A phenylalanine set in a strand, with three hydrophobic binder side chains gathered against it, marks this site on FdhD, a formate dehydrogenase family accessory protein from Burkholderiales. The binder is a nanobody of 112 residues. Every structure and binding outcome here is a computer prediction, and none comes from an experiment.

Target sequence: MRATGGIHAAAWCDRDGAVLEVSEDVGRHNALDKLIGRLARRRADLRAGFVFLSSRASYELVRKAARVGIPMIATISAPTSLAIDVAREARVRLLGFCRNDGFVEYVSPDALPLPEPTRAQPHALTAR

Starting nanobody: EVQLVESGGGLVQAGGSLRLSCVASGINISNRIMAWYRQPPGNERDWVATIIKRVIFYADSVKGRFTVSRDNAKNTLYLQMNSLEPEDTATYYCWDMVRNIWGQGTLVTVSS

A model of the two together, with the target as the first chain:
């Protein structure tokens, strides 16, 4: 039996980046489905925050989030090229943490950005 | 002002242990997505671990040897490093993902 490392998380965060709730599952789609179901039961205002995924954003995950009106997705790793295409067409903001100097914005629609982080930190610029 | 300050680095022999601290101010780490990264000398930063509430993800190279924890009362993130190897030599940083805020780093040197 090979250990998969195998838990995925889907988190709902407010615009300031505070984690409001987390769903976890061995399946990445199930983790997101659980989160969406909990948000729907509470009638959460999906424009008031964003979804963080611990897995790579596939086009299916992006489409699922878009269908329920989630306007922004952030992930630990780079999304697939097809996921980027789907996010662009659905006008979903898509970020990834696949770089050593912060996040990469793969899709940037007209939606308002998160609170401005210190993306170009003076230390990071000089430490290259 | 939001600041992250790492400490606890130093020189340790292979097989040894160190505990790193990341003290936050200006944010409450209890509900933040936080991470540890490391930068070996002359290399790019490598991901070490990410914590989301009670869920923690580790890089394969450190799984089973490193443990992340939080002390919410002290607003501090910890990295317990056991069974250290020379390849763990790096400057270690904590990071608030959404704010994209890095600490200054703390150097860990593992000698053989």
């Amino acid at each position: 039996m090979r250990a998969t490392g195998g838990i995925h998380a889907a988190a709902w965060c407010d615009r300031d980046g505070a984690v409001l709730e987390v769903s976890e599952d061995v399946g990445r789609h199930n983790a997101l489905d659980k989160l969406i179901g909990r948000l729907a039961r509470r009638r959460a205002d999906l424009r008031a925050g964003f979804v963080f995924l611990s897995s790579r954003a596939s086009y299916e995950l992006v489409r699922k989030a878009a269908r329920v009106g989630i306007p922004m997705i952030a992930t630990i790793s780079a999304p697939t090229s097809l996921a980027i295409d789907v996010a662009r067409e659905a006008r979903v903001r898509l970020l990834g943490f696949c770089r050593n100097d912060g996040f990469v914005e793969y899709v940037s629609p007209d939606a308002l950005p998160l609170p401005e982080p210190t993306r170009a930190q003076p230390h990071a610029l000089t430490a290259r | 002002e939001v600041q992250l300050v790492e400490s606890g680095g130093g020189l340790v022999q292979a097989g040894g242990s160190l505990r790193l601290s990341c003290v936050a101010s200006g944010i409450n780490i209890s509900n933040r997505i936080m991470a540890w990264y490391r930068q070996p000398p002359g290399n790019e930063r490598d991901w070490v671990a990410t914590i989301i509430k009670r869920v923690i993800f580790y890089a394969d190279s450190v799984k089973g040897r490193f443990t992340v924890s939080r002390d919410n009362a002290k607003n501090t993130l910890y990295l317990q490093m056991n069974s250290l190897e020379p390849e763990d030599t790096a400057t270690y940083y904590c990071w608030d993902m959404v704010r994209n805020i890095w600490g200054q780093g703390t150097l860990v040197t593992v000698s053989s």

Residues are numbered sequentially along each chain, not by an antibody scheme. Replacements are always in the binder and are made on the baseline, the best design so far.

## Variant 1

Problem: In CDR2, I52Y replaces an isoleucine resting on target Val19, Val22 and Phe52, and V55W replaces a valine against target Glu24. Is this variant predicted to bind more strongly than the baseline?

Solution: No, far more weakly. It has no reliable pose. Two large rings may crowd the target's strands, but neither can be blamed alone.

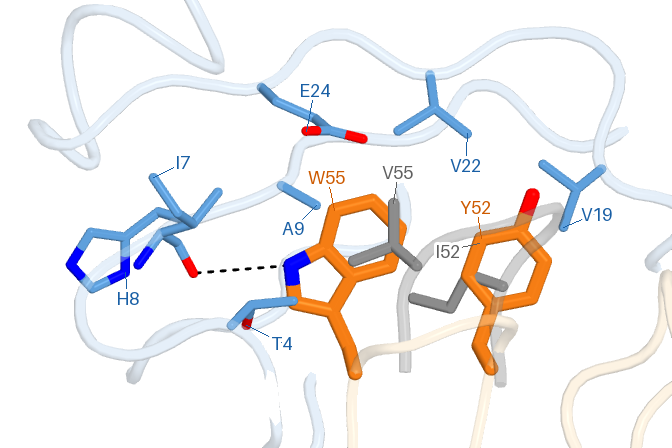
I52Y and V55W near target Val19, Val22 and Glu24, with old side chains gray, new ones orange and target residues blue. Only one of the repeated predictions is pictured each time, with dashes for its possible hydrogen bonds; some don't hold up in repeat predictions, and the text doesn't count them.

## Variant 2

Problem: I33V shortens a CDR1 residue touching target Val19 and Phe52, while M97E changes a CDR3 methionine lying against target Phe52 and Phe97. Claim: variant and baseline are predicted to bind about equally. True or false?

Solution: False; predicted binding is far worse. No dependable pose emerges. A charge beside two phenylalanines is plausibly costly, and the shorter valine may also lose packing.

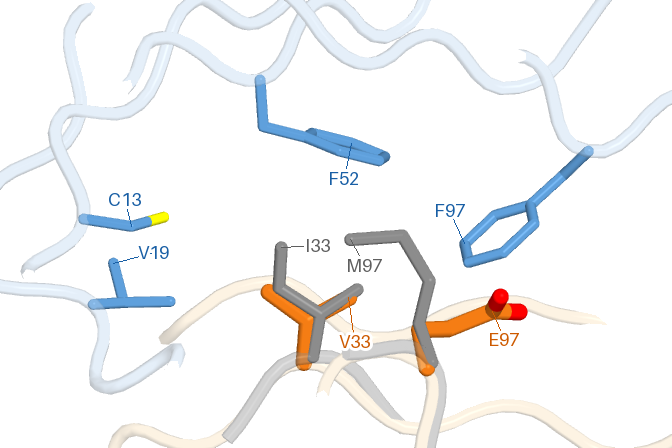
M97E and I33V, laid onto the baseline's pose, with target Val19, Phe52 and Phe97.

## Variant 3

Problem: F57I removes a CDR2 ring that meets target Ala9 and Ser54, and I101T changes a CDR3 residue with no steady partner. Would these count as affinity-maturing in the prediction?

Solution: No, computed affinity stays about flat, and the baseline stands. Binder Ile57 only grazes target Ile7, Ala9 and Ser54. Binder Val55 gains target Val22, but the salt bridges to target Asp16 and the binder's Arg32 contact with target Gly17 disappear. The ring appears dispensable.

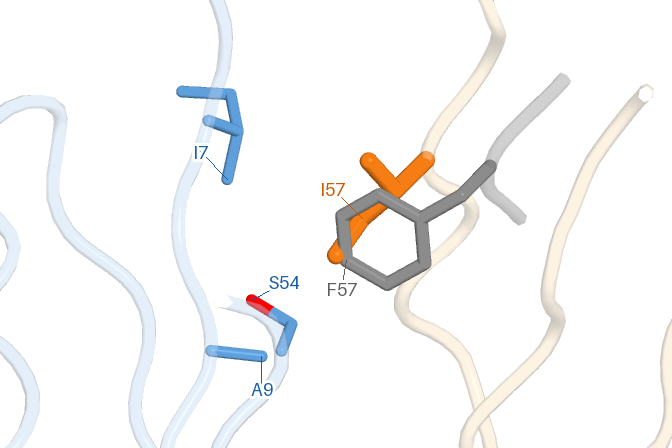
F57I with target Ile7, Ala9 and Ser54.

## Variant 4

Problem: R32I removes a CDR1 arginine that touches target Gly17 and holds target Asp16 by a salt bridge and a hydrogen bond to its backbone. I33K changes its neighbor on target Val19 and Phe52. Do they do anything to predicted binding?

Solution: Yes, they weaken it greatly. The binder cannot be placed with confidence. A lysine facing hydrophobic side chains is a likely cause, though not an isolated one.

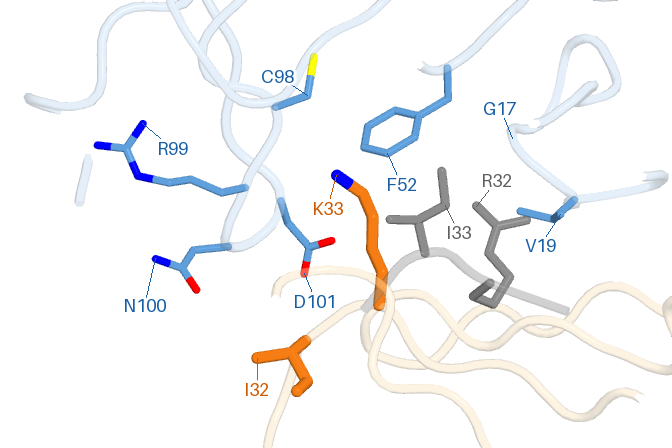
I33K and R32I with target Gly17, Val19 and Phe52.

## Variant 5

Problem: In CDR3, R99K replaces an arginine paired with target Asp16, and N100D replaces an asparagine against target Phe103. Does predicted binding get worse or better?

Solution: Worse, most likely. Binder Lys99 keeps the salt bridge, whereas Asp100 leaves target Phe103 and merely brushes target Ala127. This suggests that a negative charge suits that aromatic neighborhood poorly.

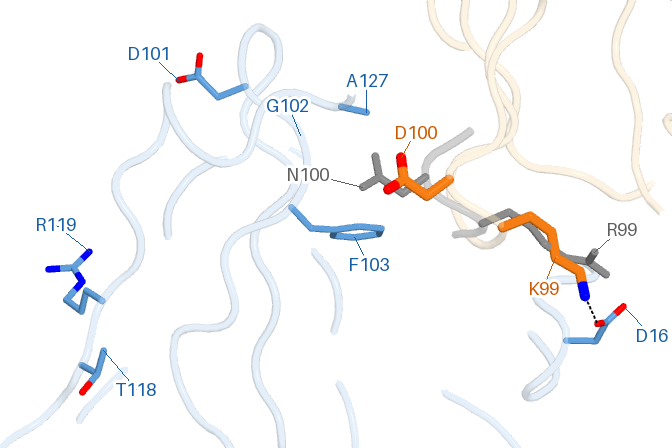
N100D and R99K with target Asp16, Phe103 and Ala127.

## Variant 6

Problem: R32G deletes the side chain reaching target Asp16 and Gly17, and N100T changes the residue against target Phe103. Is this variant expected to bind more strongly than the baseline?

Solution: No, much more weakly. With the pose uncertain, contacts cannot explain the loss. Glycine may loosen CDR1, but the threonine could also contribute.

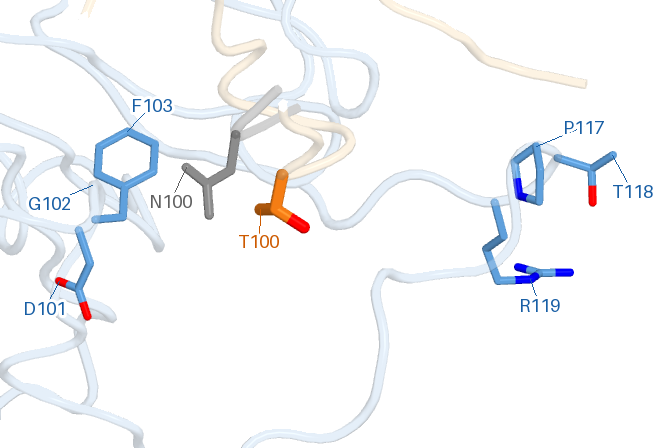
N100T with target Asp101, Gly102 and Phe103.

## Variant 7

Problem: R32V replaces the arginine at target Asp16 and Gly17, and M97Y replaces the methionine on target Phe52 and Phe97. Claim: predicted binding stays about the same. True or false?

Solution: False; the variant is predicted to bind worse. Its placement is unresolved. A rigid tyrosine may fit less readily than flexible methionine, although the valine's share is unknown.

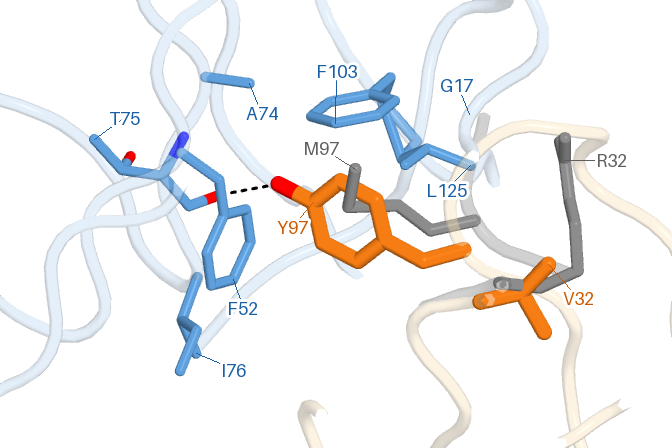
M97Y and R32V with target Gly17, Phe52 and Ile76.

## Variant 8

Problem: R32Y alone exchanges the arginine at target Asp16 and Gly17 for an aromatic residue. Would it be predicted to mature affinity?

Solution: No, modelled affinity is roughly unchanged, so arginine stays. Binder Tyr32 gives up the bonds to target Asp16 and lies against target Gly17 and Ala18. The salt bridge seems replaceable, at least when packing takes its place.

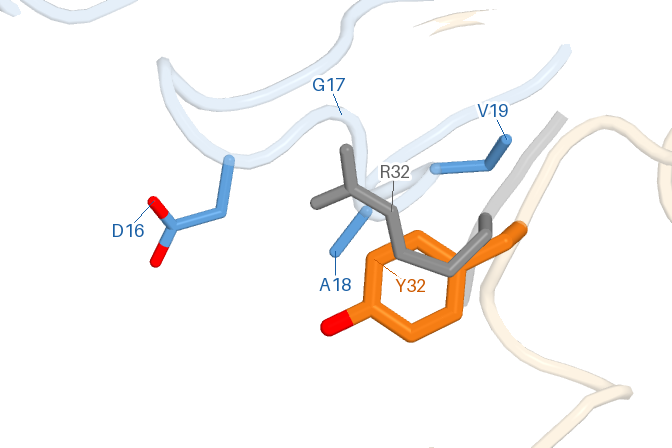
R32Y with target Asp16, Gly17 and Ala18.

## Variant 9

Problem: I33L moves a branch in the side chain touching target Val19 and Phe52, and R99Y removes an arginine paired with target Asp16. Do they affect predicted binding at all?

Solution: Yes, they weaken it. There is no trustworthy pose to inspect. Leucine's different shape, the lost charge or both could be responsible.

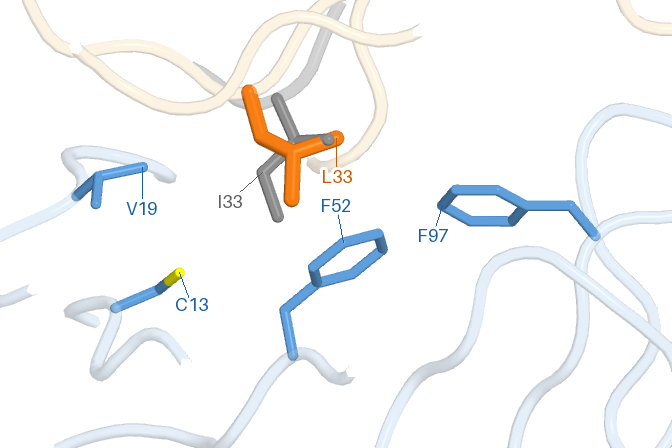
I33L with target Val19, Phe52 and Phe97.

## Variant 10

Problem: V98I adds one carbon to a CDR3 residue resting on target Gly17 and Phe50. Can you tell whether predicted binding gets worse or better?

Solution: Better, most likely, and V98I joins the baseline. Binder Ile98 keeps both contacts and also reaches target Phe97. This lone replacement earns the credit, probably by filling hydrophobic space between the rings.

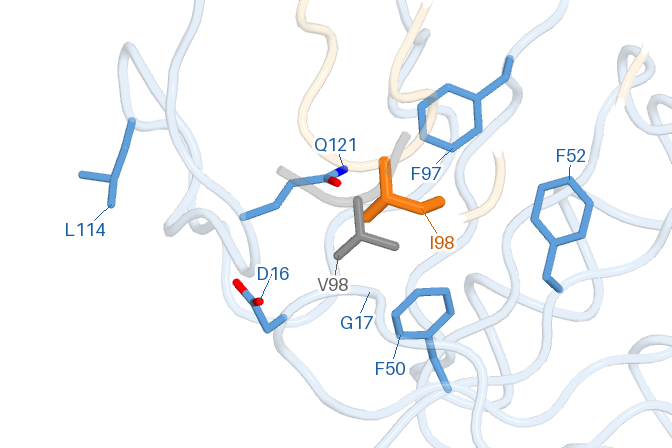
V98I with target Gly17, Phe50 and Phe97.

## Variant 11

Problem: In CDR2, I52T changes the isoleucine on target Val19 and Phe52, and I56L changes one that skims target Met1. Is the variant a stronger predicted binder than the baseline?

Solution: No, a far weaker one. It finds no convincing pose. Smaller, polar threonine probably covers the hydrophobic patch poorly. Together with the I52Y variant, this suggests that binder position 52 prefers isoleucine, though neither replacement comes alone.

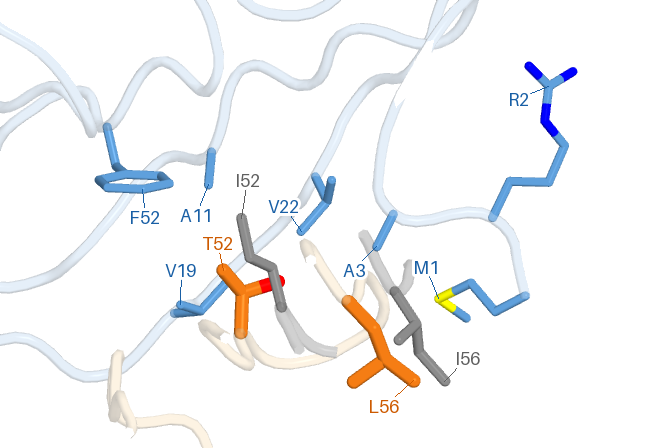
I52T and I56L with target Met1, Val19, Val22 and Phe52.

## Variant 12

Problem: R54W replaces a CDR2 arginine with no steady target contact, and M97I replaces the methionine on target Phe52 and Phe97. Claim: variant and baseline have about equal predicted affinity. True or false?

Solution: False; predicted binding improves, and both replacements are kept. Binder Trp54 rests on target Val22 and hydrogen-bonds to target Glu24, while binder Ile97 retains only target Phe97. Binder Thr50 gains target Ile76, and binder Val55 gains target Ala9 and Glu24. The wider CDR2 footprint may explain the gain, but the two effects are not separated.

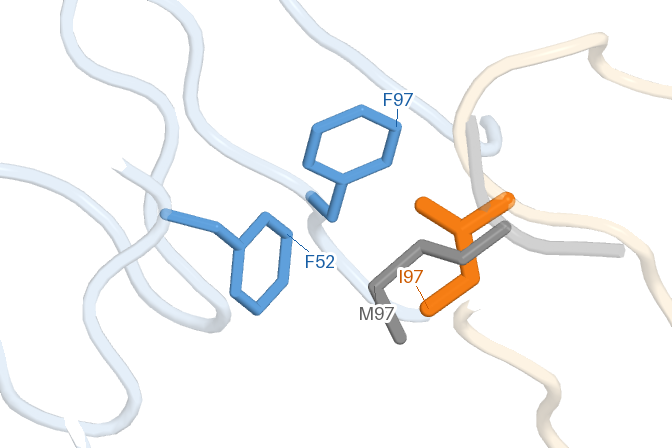
M97I with target Phe52 and Phe97.

## Variant 13

Problem: F57L replaces the ring now on target His8, Ala9 and Ser54, and R99K replaces the arginine paired with target Asp16. Would the prediction class these as affinity-maturing?

Solution: Yes, computed affinity rises, and both carry forward. Binder Leu57 settles against target Ile7, binder Lys99 only grazes target Asp16, and binder Ile52 and Val55 gain target Val22. CDR2 may sit more snugly, though the neutral F57I variant suggests that shrinking the ring is no guarantee.

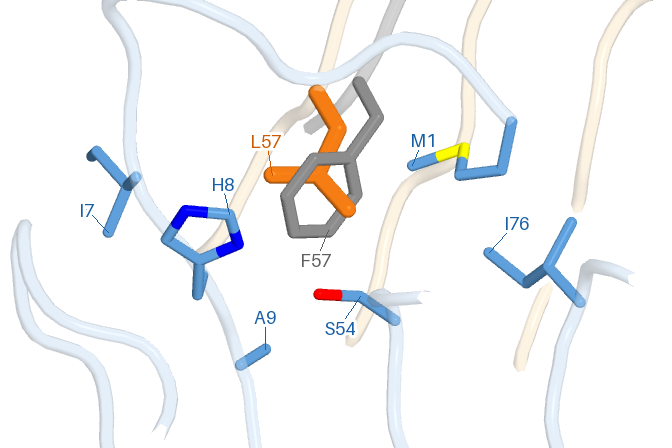
F57L with target Ile7, His8, Ala9 and Ser54.

## Variant 14

Problem: R32H replaces the arginine touching target Gly17 and hydrogen-bonded to the backbone of target Asp16. T50A trims a CDR2 threonine on target Ile76. Is binding expected to get worse or better?

Solution: Worse, most likely. Binder His32 touches target Ala18 instead, and binder Ala50 has no steady partner. The lost contacts probably outweigh new packing between binder Trp54 and target Glu24.

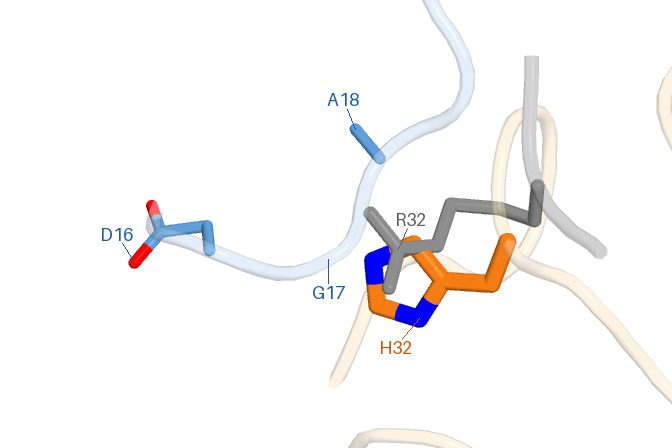
R32H with target Asp16, Gly17 and Ala18.

## Variant 15

Problem: R32N changes the arginine at target Asp16 and Gly17, and I33Y changes the isoleucine on target Val19 and Phe52. Is this variant modelled as a stronger binder than the baseline?

Solution: No, as a much weaker one. Its pose is unreliable. Since binder position 32 tolerates at least one replacement, suspicion falls more on the bulky tyrosine at 33.

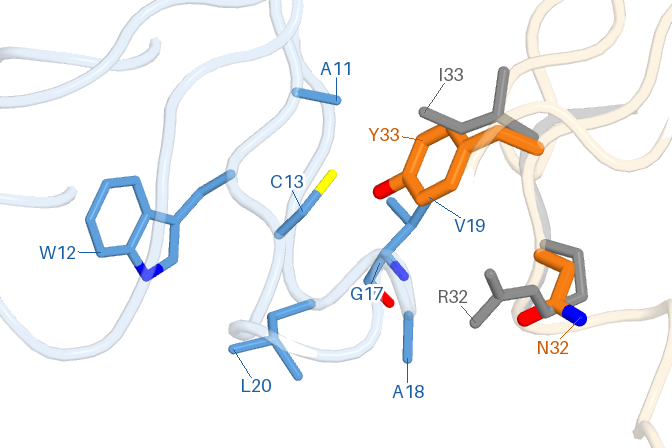
I33Y and R32N, laid onto the baseline's pose, with target Cys13, Gly17 and Val19.

## Variant 16

Problem: R32L puts leucine in place of the arginine at target Asp16 and Gly17, and I33F puts phenylalanine where isoleucine meets target Val19 and Phe52. Claim: predicted binding about equals the baseline's. True or false?

Solution: False; predicted binding is far worse. No firm pose emerges. Phenylalanine lacks tyrosine's hydroxyl yet this variant also falls sharply, hinting that shape matters at binder position 33, although the arginine is lost both times.

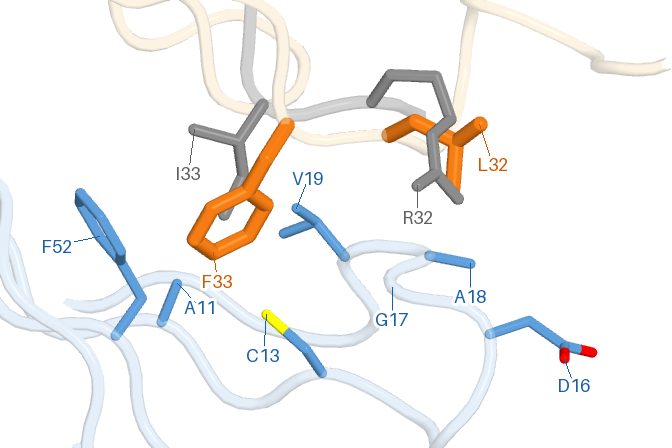
I33F and R32L with target Asp16, Val19 and Phe52.

## Variant 17

Problem: K53M replaces a CDR2 lysine lying on target Val19 and Val22, and N100V replaces an asparagine now just brushing target Asp101 and Gly102. Do they do anything to predicted binding?

Solution: Yes, they strengthen it, and both are kept. Binder Met53 holds both valines and adds target Glu21, while binder Val100 meets target Phe97 and Gly102. Binder Trp95 shifts from target Phe97 to target Asn100. Either replacement may help by matching a nonpolar side chain to nonpolar surface.

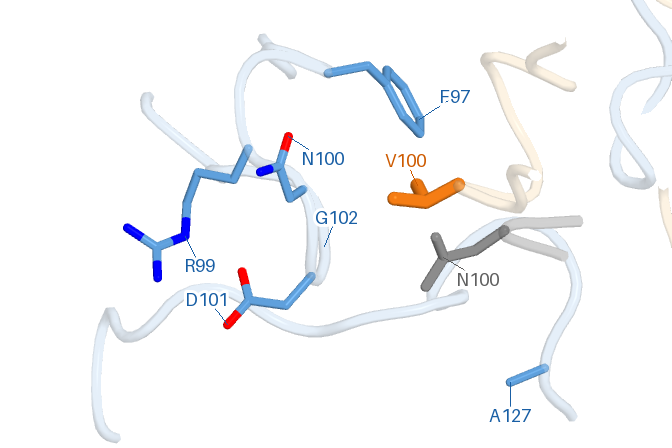
N100V with target Phe97, Asp101 and Gly102.

## What this target wants

The best design carries K53M, R54W, F57L, M97I, V98I, R99K and N100V. It is predicted to bind far better than the starting nanobody, with a confidently modelled interface.

Final nanobody: EVQLVESGGGLVQAGGSLRLSCVASGINISNRIMAWYRQPPGNERDWVATIIMWVILYADSVKGRFTVSRDNAKNTLYLQMNSLEPEDTATYYCWDIIKVIWGQGTLVTVSS

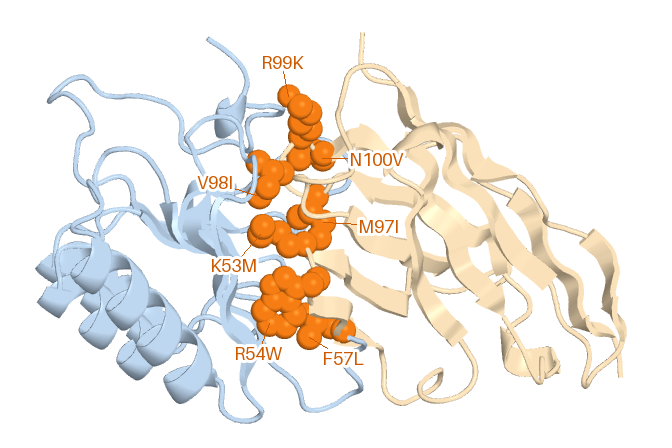
The final complex, with the target pale blue, the binder pale orange and side chains that differ from the start as orange spheres.

The predictions favor medium-sized aliphatic side chains at the center. Binder Ile33 and Ile52 cover target Val19 and Phe52, while binder Ile97, Ile98 and Val100 gather around target Phe97. Of the gains, only that of Ile98, which also touches target Phe50 and Phe52, is shown in isolation.

Toward the edges, they favor binder Met53, Trp54 and Val55 around target Val22, and binder Leu57 against target Ile7. Binder Arg32 and Lys99 form salt bridges with target Asp16 in the final model, though tyrosine serves about as well at 32 in the starting design. Binder Asn31 adds a backbone hydrogen bond to target Val19.

On the evidence of paired replacements, the predictions favor leaving binder Ile33 and Ile52 alone, avoiding aromatic rings at binder positions 33, 52 and 97, and keeping negative charge away from binder positions 97 and 100.